Researcher: The target is a putative metal-sulfur cluster biosynthetic enzyme from unclassified Candidatus Bathyarchaeota, possibly a single domain of it.

Target sequence: MVEVNGLSEVERELYERLKEVVDPEFGFSIVERGLIDEIEVKGDKAKIVYHLTVPFCPPVFALHIGREIKRKALSISGVKEVEVRVQGHIQEEEINKALKEGE

Starting nanobody, numbered sequentially: QVQLVESGGGLVQAGGSLRLSCAASGFTSNNYEDWWYRQAPGKEREWVAAIIPRFGGPWYADSVKGRFTISRDNAKNTVYLQMNSLKPEDTAVYYCNVLYTTSSGRAYDYWGQGTQVTVSA

Backbone model:
Amino acid sequence: MVEVNGLSEVERELYERLKEVVDPEFGFSIVERGLIDEIEVKGDKAKIVYHLTVPFCPPVFALHIGREIKRKALSISGVKEVEVRVQGHIQEEEINKALKEGE
Amino acid sequence: QVQLVESGGGLVQAGGSLRLSCAASGFTSNNYEDWWYRQAPGKEREWVAAIIPRFGGPWYADSVKGRFTISRDNAKNTVYLQMNSLKPEDTAVYYCNVLYTTSSGRAYDYWGQGTQVTVSA
Repeated sequence: MVEVNGLSEVERELYERLKEVVDPEFGFSIVERGLIDEIEVKGDKAKIVYHLTVPFCPPVFALHIGREIKRKALSISGVKEVEVRVQGHIQEEEINKALKEGE
Repeated sequence: QVQLVESGGGLVQAGGSLRLSCAASGFTSNNYEDWWYRQAPGKEREWVAAIIPRFGGPWYADSVKGRFTISRDNAKNTVYLQMNSLKPEDTAVYYCNVLYTTSSGRAYDYWGQGTQVTVSA
């Protein structure tokens, strides 16, 4: 879980935007469920790492979440490049390959 | 320029059916993901259905599974969402989304303008 007090101002804005991303399998905000593992914004580049409630959920749910994270991050003024990675999923390599192609 | 145009929305009574279409123009590749989303007033956009060739499918959100069917007609470059057994809670603007990846690996995220579906009790 990301510690809000350690975030820069732009990283806090991103954190607030990520509250809007809902896990389609379980219906919760990904932030409320503690699924965000890293948030970093350096210059015009953002990096977000997340995990799923369970490591074996269908990859469509992981992919949906990752693509929504990217969309929210790109909505932040000044962010031009976004790297989104899932960790802890049994198919993380293939999901991350798909997320990188969508960057 | 790729354009996506949704159609087929409207007003229907609970228990009825609608078929949404998402016609794409300007595509020249067969490497894409097809997604349907919906957004009700005052709510966040939610995923409804997807065809993602890398991971198989079709895939559905639990709230529509068994009632909705996503399909694609490659000859017409059109994605459909067949919606049966409609409920008032299905009332929303429906958006199609296509993530299109070129042979060079560059990806483009295209969205339609939305089509309104209203389901009366």

Modeller: All structures and binding changes here are computational predictions, not experimental observations.

Researcher: The nanobody's CDR3 residue N97 hydrogen-bonds to target R71, and its D109 forms a salt bridge with the same arginine. Should N97->G with D109->Y go into affinity maturation?

Modeller: No, predicted binding falls sharply. The mutant has no reliable docked position, probably because the arginine loses both polar partners.

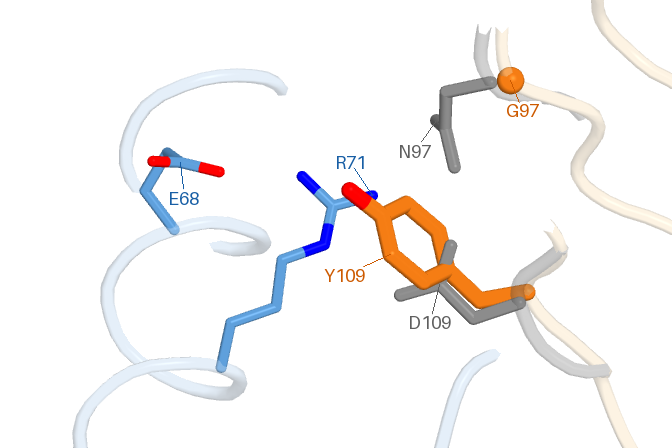
N97->G and D109->Y overlaid on the earlier pose near target E68 and R71, with old side chains gray, new ones orange and target residues blue. Here and below, any dashes link polar atoms that lie close in one sampled model; the discussion ignores those that don't recur across predictions.

Researcher: Our CDR2 residue R54 forms salt bridges with target E94 and E101, and our L99 rests against target R67. Suppose R54->M and L99->F are present. Is this a poorer binder?

Modeller: Yes, it is predicted to be poorer. F99 extends to target K70 and R71, while M54 lies against target E94, K97 and A98. Methionine cannot form salt bridges, which may outweigh any added packing.

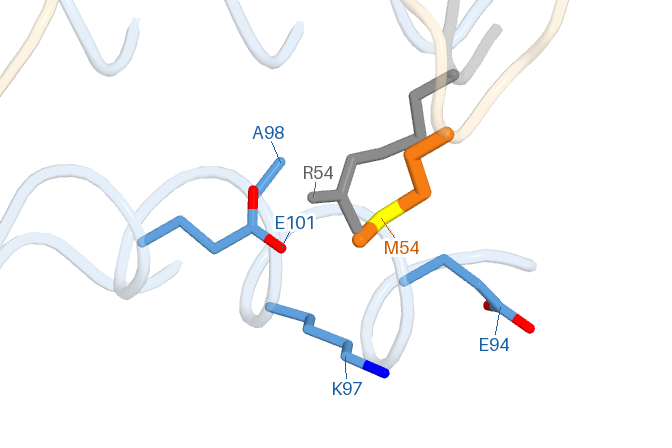
R54->M beside target E94, K97, A98 and E101.

Researcher: Rank E33->D with L99->M against the incumbent, still the starting design. Our CDR1 residue E33 pairs with target R67, which our L99 also touches.

Modeller: The mutant is predicted to bind more strongly and becomes the incumbent. The pose shifts, D33 makes no lasting contact, and M99 spreads across target R67, K70 and R71. Our N97 gains a hydrogen bond to target R67 and our T101 to target K70, although our Y37 leaves target H64. Flexible methionine may suit the hydrocarbon stems of those basic residues, but the substitutions cannot be credited separately.

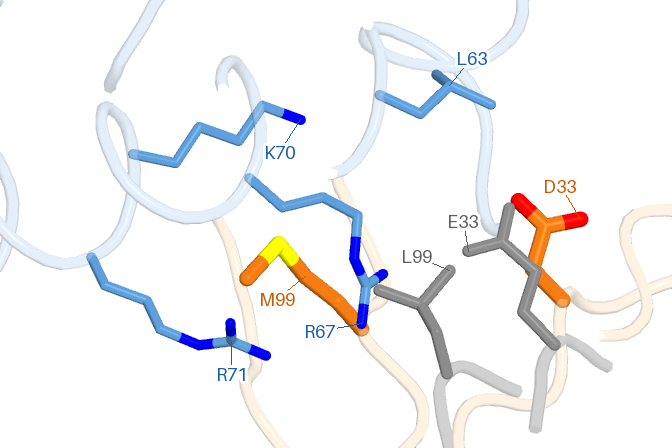
E33->D and L99->M with target L63, R67, K70 and R71.

Researcher: Our T102 grazes target K100, and our D109 both packs and pairs with target R71. Do T102->N and D109->Y favour or disfavour binding?

Modeller: They strongly disfavour predicted binding, and no dependable pose emerges. D109->Y is again involved, so I suspect the missing negative charge beside the target arginine.

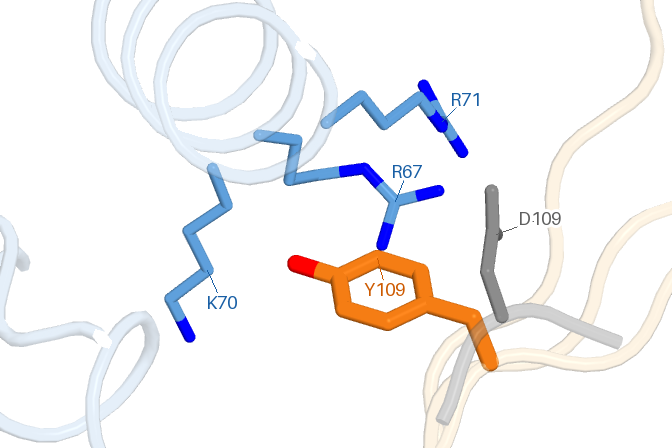
D109->Y overlaid on the earlier pose near target R67, K70 and R71.

Researcher: Should T28->I, M99->F, Y100->V and R106->S go forward? Our T28 has no stable contact, M99 covers target R67, K70 and R71, Y100 lies against target G102 and E103, and R106 brushes target K80 and E81.

Modeller: No, they are predicted to undermine binding. F99 keeps methionine's partners, V100 retains only target E103, I28 stays free and S106 makes glancing contacts. Our D33 gains a salt bridge to target R67, but our N97 loses its bond there and our W111 leaves target R71. A rigid ring at 99 may disturb this arrangement.

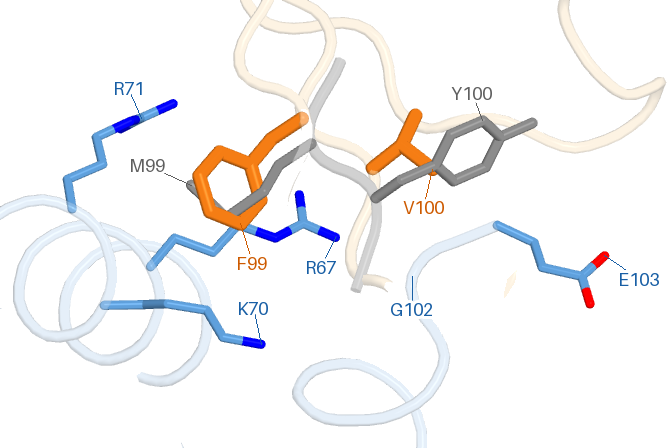
M99->F and Y100->V with target R67, K70, R71, G102 and E103.

Researcher: Our T101 hydrogen-bonds to target K70, and our T102 just reaches target K100. With T101->L and T102->K, is the binder poorer?

Modeller: Yes, much poorer in the prediction. L101 meets target K100 and forms a backbone hydrogen bond with target G102, while K102 finds no lasting partner. Leucine lacks a hydroxyl for target K70, a plausible cost, and the added lysine may also be unwelcome near this basic patch.

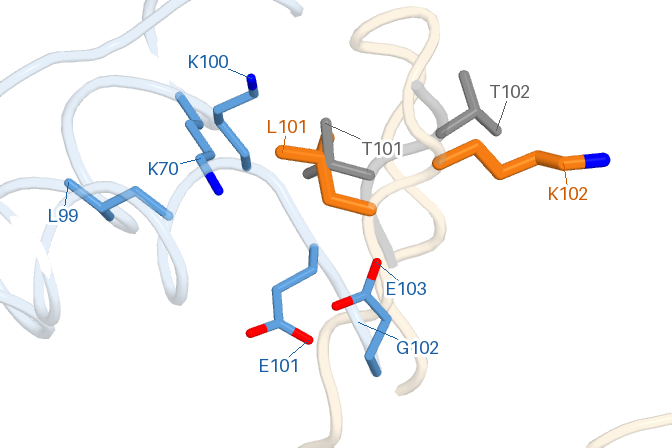
T101->L and T102->K with target K70 and residues L99 to E103.

Researcher: Rank R54->K, S103->R, S104->D and R106->K against the incumbent. Our R54 bridges target E94 and E101. Our S103 skims target E103, S104 skims target E81, and R106 skims target K80 and E81.

Modeller: The incumbent is predicted to bind more strongly. K54 loses the salt bridges and sits near target K97, while D104 approaches target E81, both like-charge pairings. R103 and K106 offer little contact. Charge alone may be insufficient at 54, where arginine's longer, forked side chain can span both glutamates.

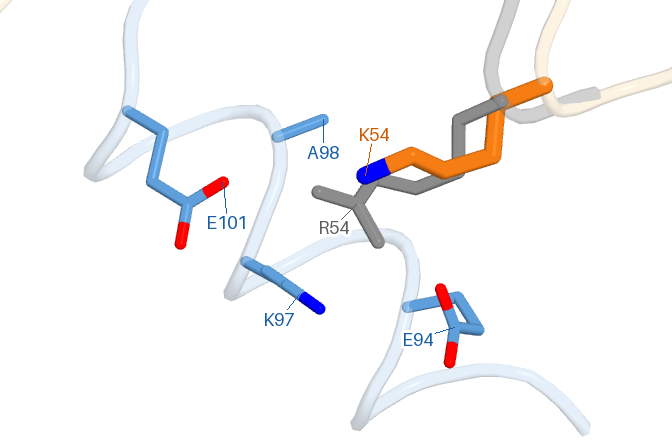
R54->K beside target E94, K97, A98 and E101.

Researcher: Our N97 hydrogen-bonds to target R67 and R71, and our R106 lightly touches target K80 and E81. Comment on N97->L with R106->E.

Modeller: They heavily disfavour modelled binding, leaving the pose uncertain. Leucine is close to asparagine in size but cannot accept hydrogen bonds from the arginines, making it the likelier cause.

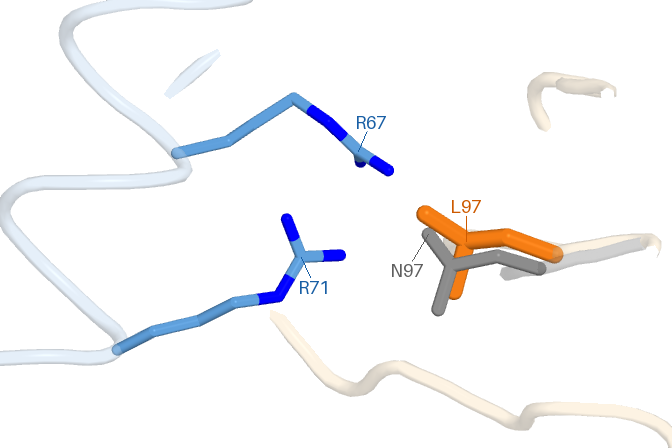
N97->L overlaid on the earlier pose near target R67 and R71.

Researcher: Should F55->L and Y100->R go forward? Our CDR2 residue F55 sits against target P59, L63, E94 and I95, and our Y100 against target G102 and E103.

Modeller: Yes, they are predicted to boost binding, and this mutant becomes the incumbent. L55 keeps the same neighbours, so this largely hydrophobic patch seems not to need a ring. R100 preserves the packing and adds a hydrogen bond to the backbone of target G102, while our R54 settles against target A98. Either substitution could supply the gain.

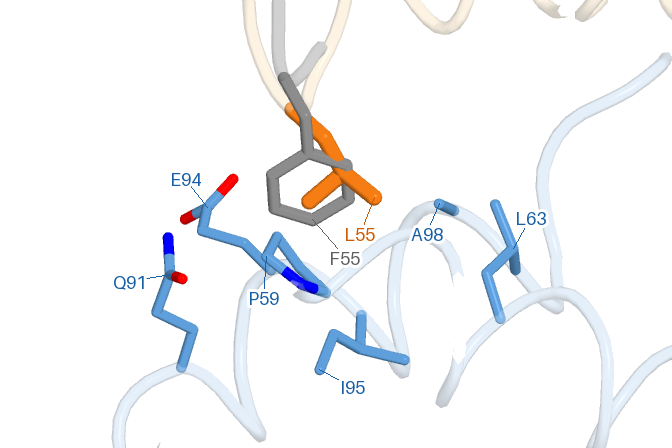
F55->L among target P59, L63, Q91, E94, I95 and A98.

Researcher: Our W35 covers target V60, L63, H64 and R67, and our W59 covers target P59 and V60. Suppose we have W35->Y and W59->I. Is the binder poorer?

Modeller: Yes, predicted binding drops steeply, with no trustworthy pose. The smaller side chains probably cannot cover this target helix as broad tryptophan rings do, though their separate effects are unknown.

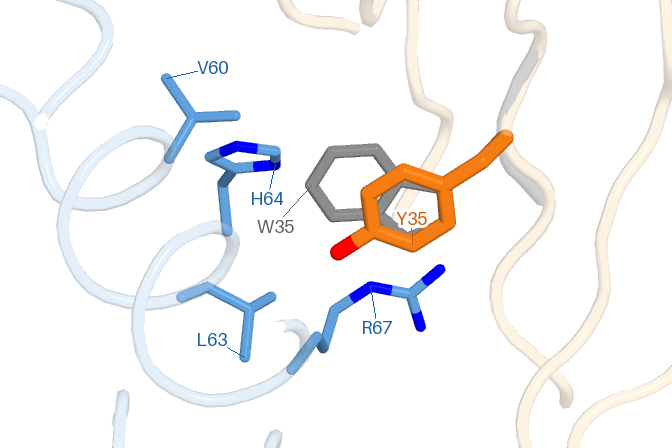
W35->Y overlaid on the earlier pose near target V60, L63, H64 and R67.

Researcher: Rank R100->M with T102->I against the incumbent. Our R100 lies along target G102 and E103, bonding to the glycine's backbone, and our T102 now has no stable contact.

Modeller: They look equivalent in the prediction, so the incumbent stays. M100 keeps the packing without the hydrogen bond, and I102 grazes target E103. That bond and the arginine's charge therefore seem dispensable.

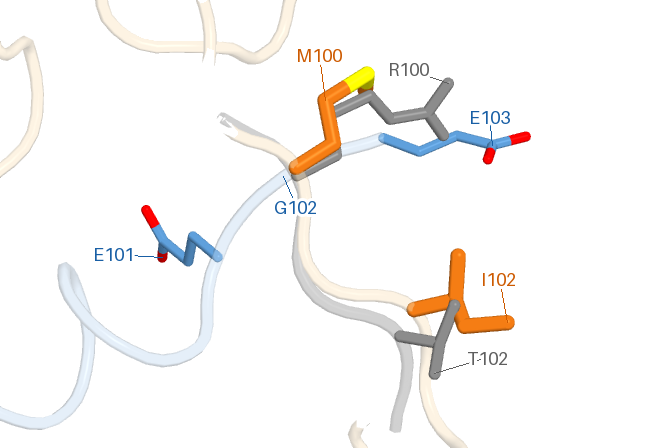
R100->M and T102->I beside target E101, G102 and E103.

Researcher: Our M99 lies across target R67, K70 and R71, and our T102 is free. What do M99->Y and T102->K do to binding?

Modeller: They strongly disfavour it in the model. Y99 keeps target R67 and hydrogen-bonds to target K70 but leaves R71, and K102 touches target E103. Despite some new contacts, our W35, R54 and L55 lose packing on target R67, E94 and I95, respectively. A ring at 99 may unseat its neighbours, but T102->K also recurs from an earlier weakened mutant.

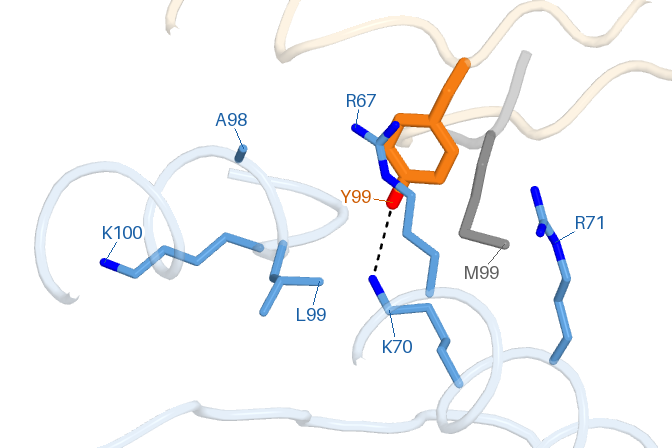
M99->Y with target R67, K70, R71, A98, L99 and K100.

Researcher: Should I52->V and T102->A go forward? Our CDR2 residue I52 touches target V60 and L63, while our T102 lacks a regular partner.

Modeller: They are optional, since predicted binding is about unchanged, and the incumbent stays. V52 keeps only target L63, A102 brushes target E103, and our A107 gains a backbone hydrogen bond with target K80. A slightly smaller hydrophobic residue seems adequate at 52.

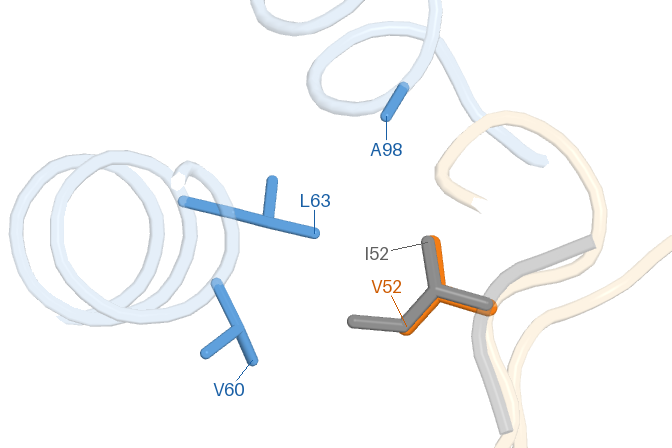
I52->V near target V60, L63 and A98.

Researcher: Our L55 contacts target P59, L63, E94 and I95, and our R100 engages target G102 and E103. With L55->V and R100->K, is the binder poorer?

Modeller: No, it is predicted to be about as good, and the incumbent is retained. V55 keeps target P59 and E94, and K100 keeps target E103. Both positions apparently tolerate some lost contact.

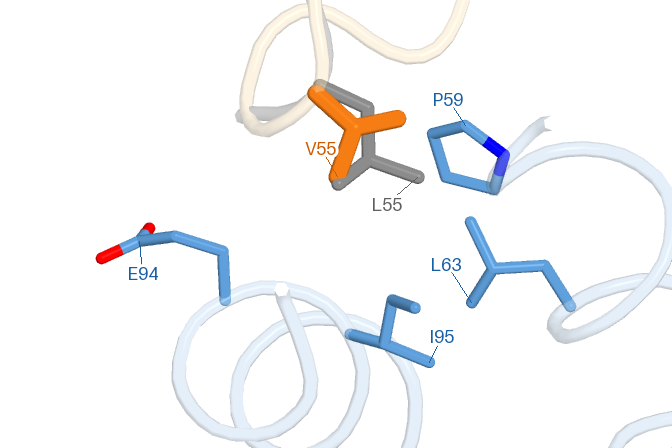
L55->V with target P59, L63, E94 and I95.

Researcher: Rank I52->R, N97->Y, T102->H and D109->Q against the incumbent. Our I52 touches target V60 and L63, N97 bonds to target R67 and R71, D109 pairs with target R71, and T102 is free.

Modeller: The incumbent is far stronger in the prediction, and the mutant cannot be placed reliably. Charge on a hydrophobic patch, bulk at 97 and a neutral residue at 109 could each contribute.

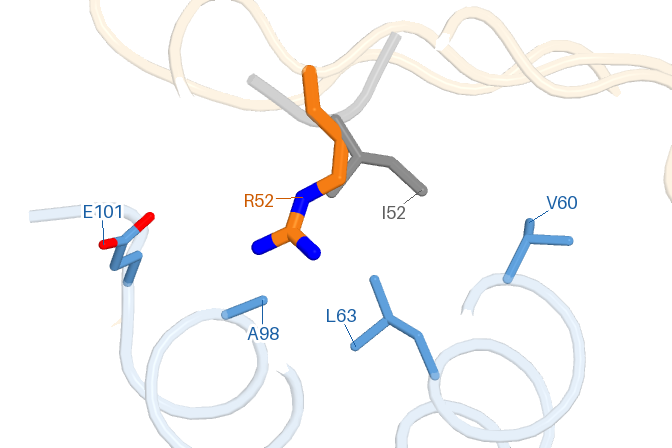
I52->R overlaid on the earlier pose near target V60, L63, A98 and E101.

Researcher: Comment on N97->E with D109->E. Our N97 hydrogen-bonds to target R67 and R71, and our D109 forms a salt bridge with the latter.

Modeller: They disfavour predicted binding, even though E97 forms salt bridges with both arginines and E109 keeps its pairing. The contacts don't explain this. Longer side chains may fit awkwardly, or the adjacent acids may repel each other.

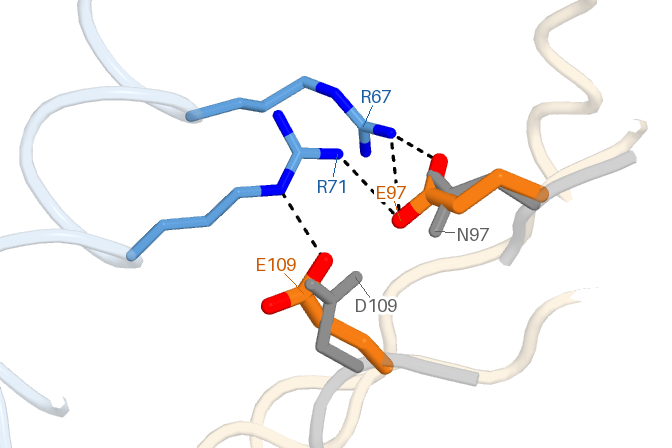
N97->E and D109->E facing target R67 and R71.

Researcher: Should S29->T, N30->S, D34->N and T102->Y go forward? Our S29 grazes target E103, and the others have no persistent contact.

Modeller: Yes, predicted binding improves, making this the incumbent. The substituted CDR1 residues stay off the target, while Y102 lies against target E103. Our Y32 gains packing on target G102 and our T101 a backbone hydrogen bond with target E103, as our R100 lets go of both. The target's tail may be better held, though the CDR1 substitutions could help indirectly.

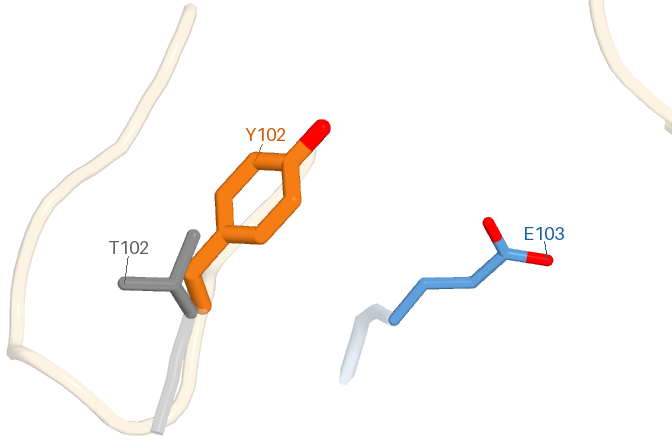
T102->Y beside target E103.

Researcher: Our L55 rests on target P59, L63, E94 and I95, and our G105 shares a backbone hydrogen bond with target V82. Suppose L55->I and G105->P are present. Is the binder poorer?

Modeller: Yes, far poorer by prediction. I55 keeps only target P59 and E94, P105 merely brushes target K80, and our R54 loses packing on target E101. Valine at 55 sheds the same contacts with little effect, so I suspect proline, which lacks a backbone NH and restricts the loop.

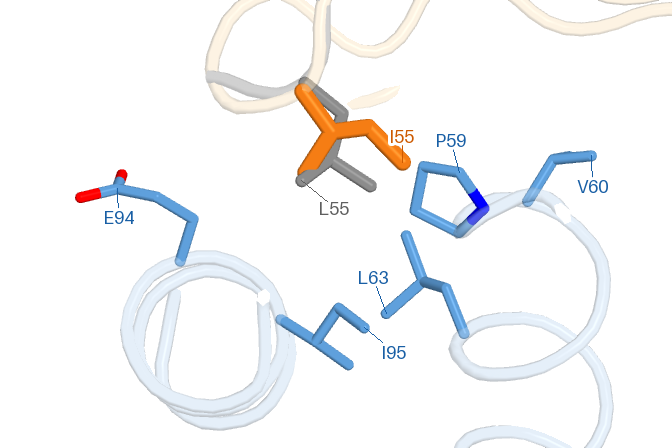
L55->I with target P59, V60, L63, E94 and I95.

Researcher: Which design is best overall, and what does this target want?

Modeller: The best carries S29->T, N30->S, E33->D, D34->N, F55->L, L99->M, Y100->R and T102->Y. It has a confidently modelled interface and is predicted to bind far better than the start.

Final sequence: QVQLVESGGGLVQAGGSLRLSCAASGFTTSNYDNWWYRQAPGKEREWVAAIIPRLGGPWYADSVKGRFTISRDNAKNTVYLQMNSLKPEDTAVYYCNVMRTYSSGRAYDYWGQGTQVTVSA

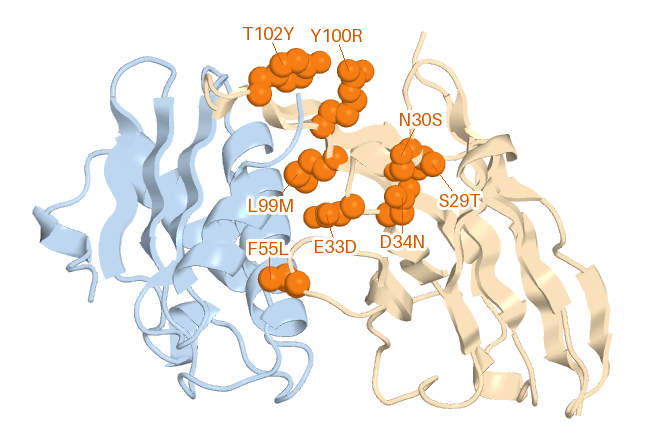
The final complex, with the target pale blue, the nanobody pale orange and side chains that differ from the start as orange spheres.

Modeller: The predictions favour short polar partners, our N97 and D109, for the target's R67 and R71, with flexible M99 across the arginine stems and T101's hydroxyl beside target K70. They favour broad aromatics, our W35, W47 and W59, over the target helix around V60, and modest aliphatic residues at our 52 and 55 near target L63. Target E94 and E101 seem best served by our R54. Our Y32 and Y102 cover the target's tail, G105 meets the backbone of target V82, and our position 100 is fairly permissive.

The predictions argue against replacing our R54, N97 or D109, shrinking our W35 and W59 together, or placing a ring at our 99, leucine at 101, lysine at 102 or proline at 105. These preferences remain inferences, because every mutant combines substitutions.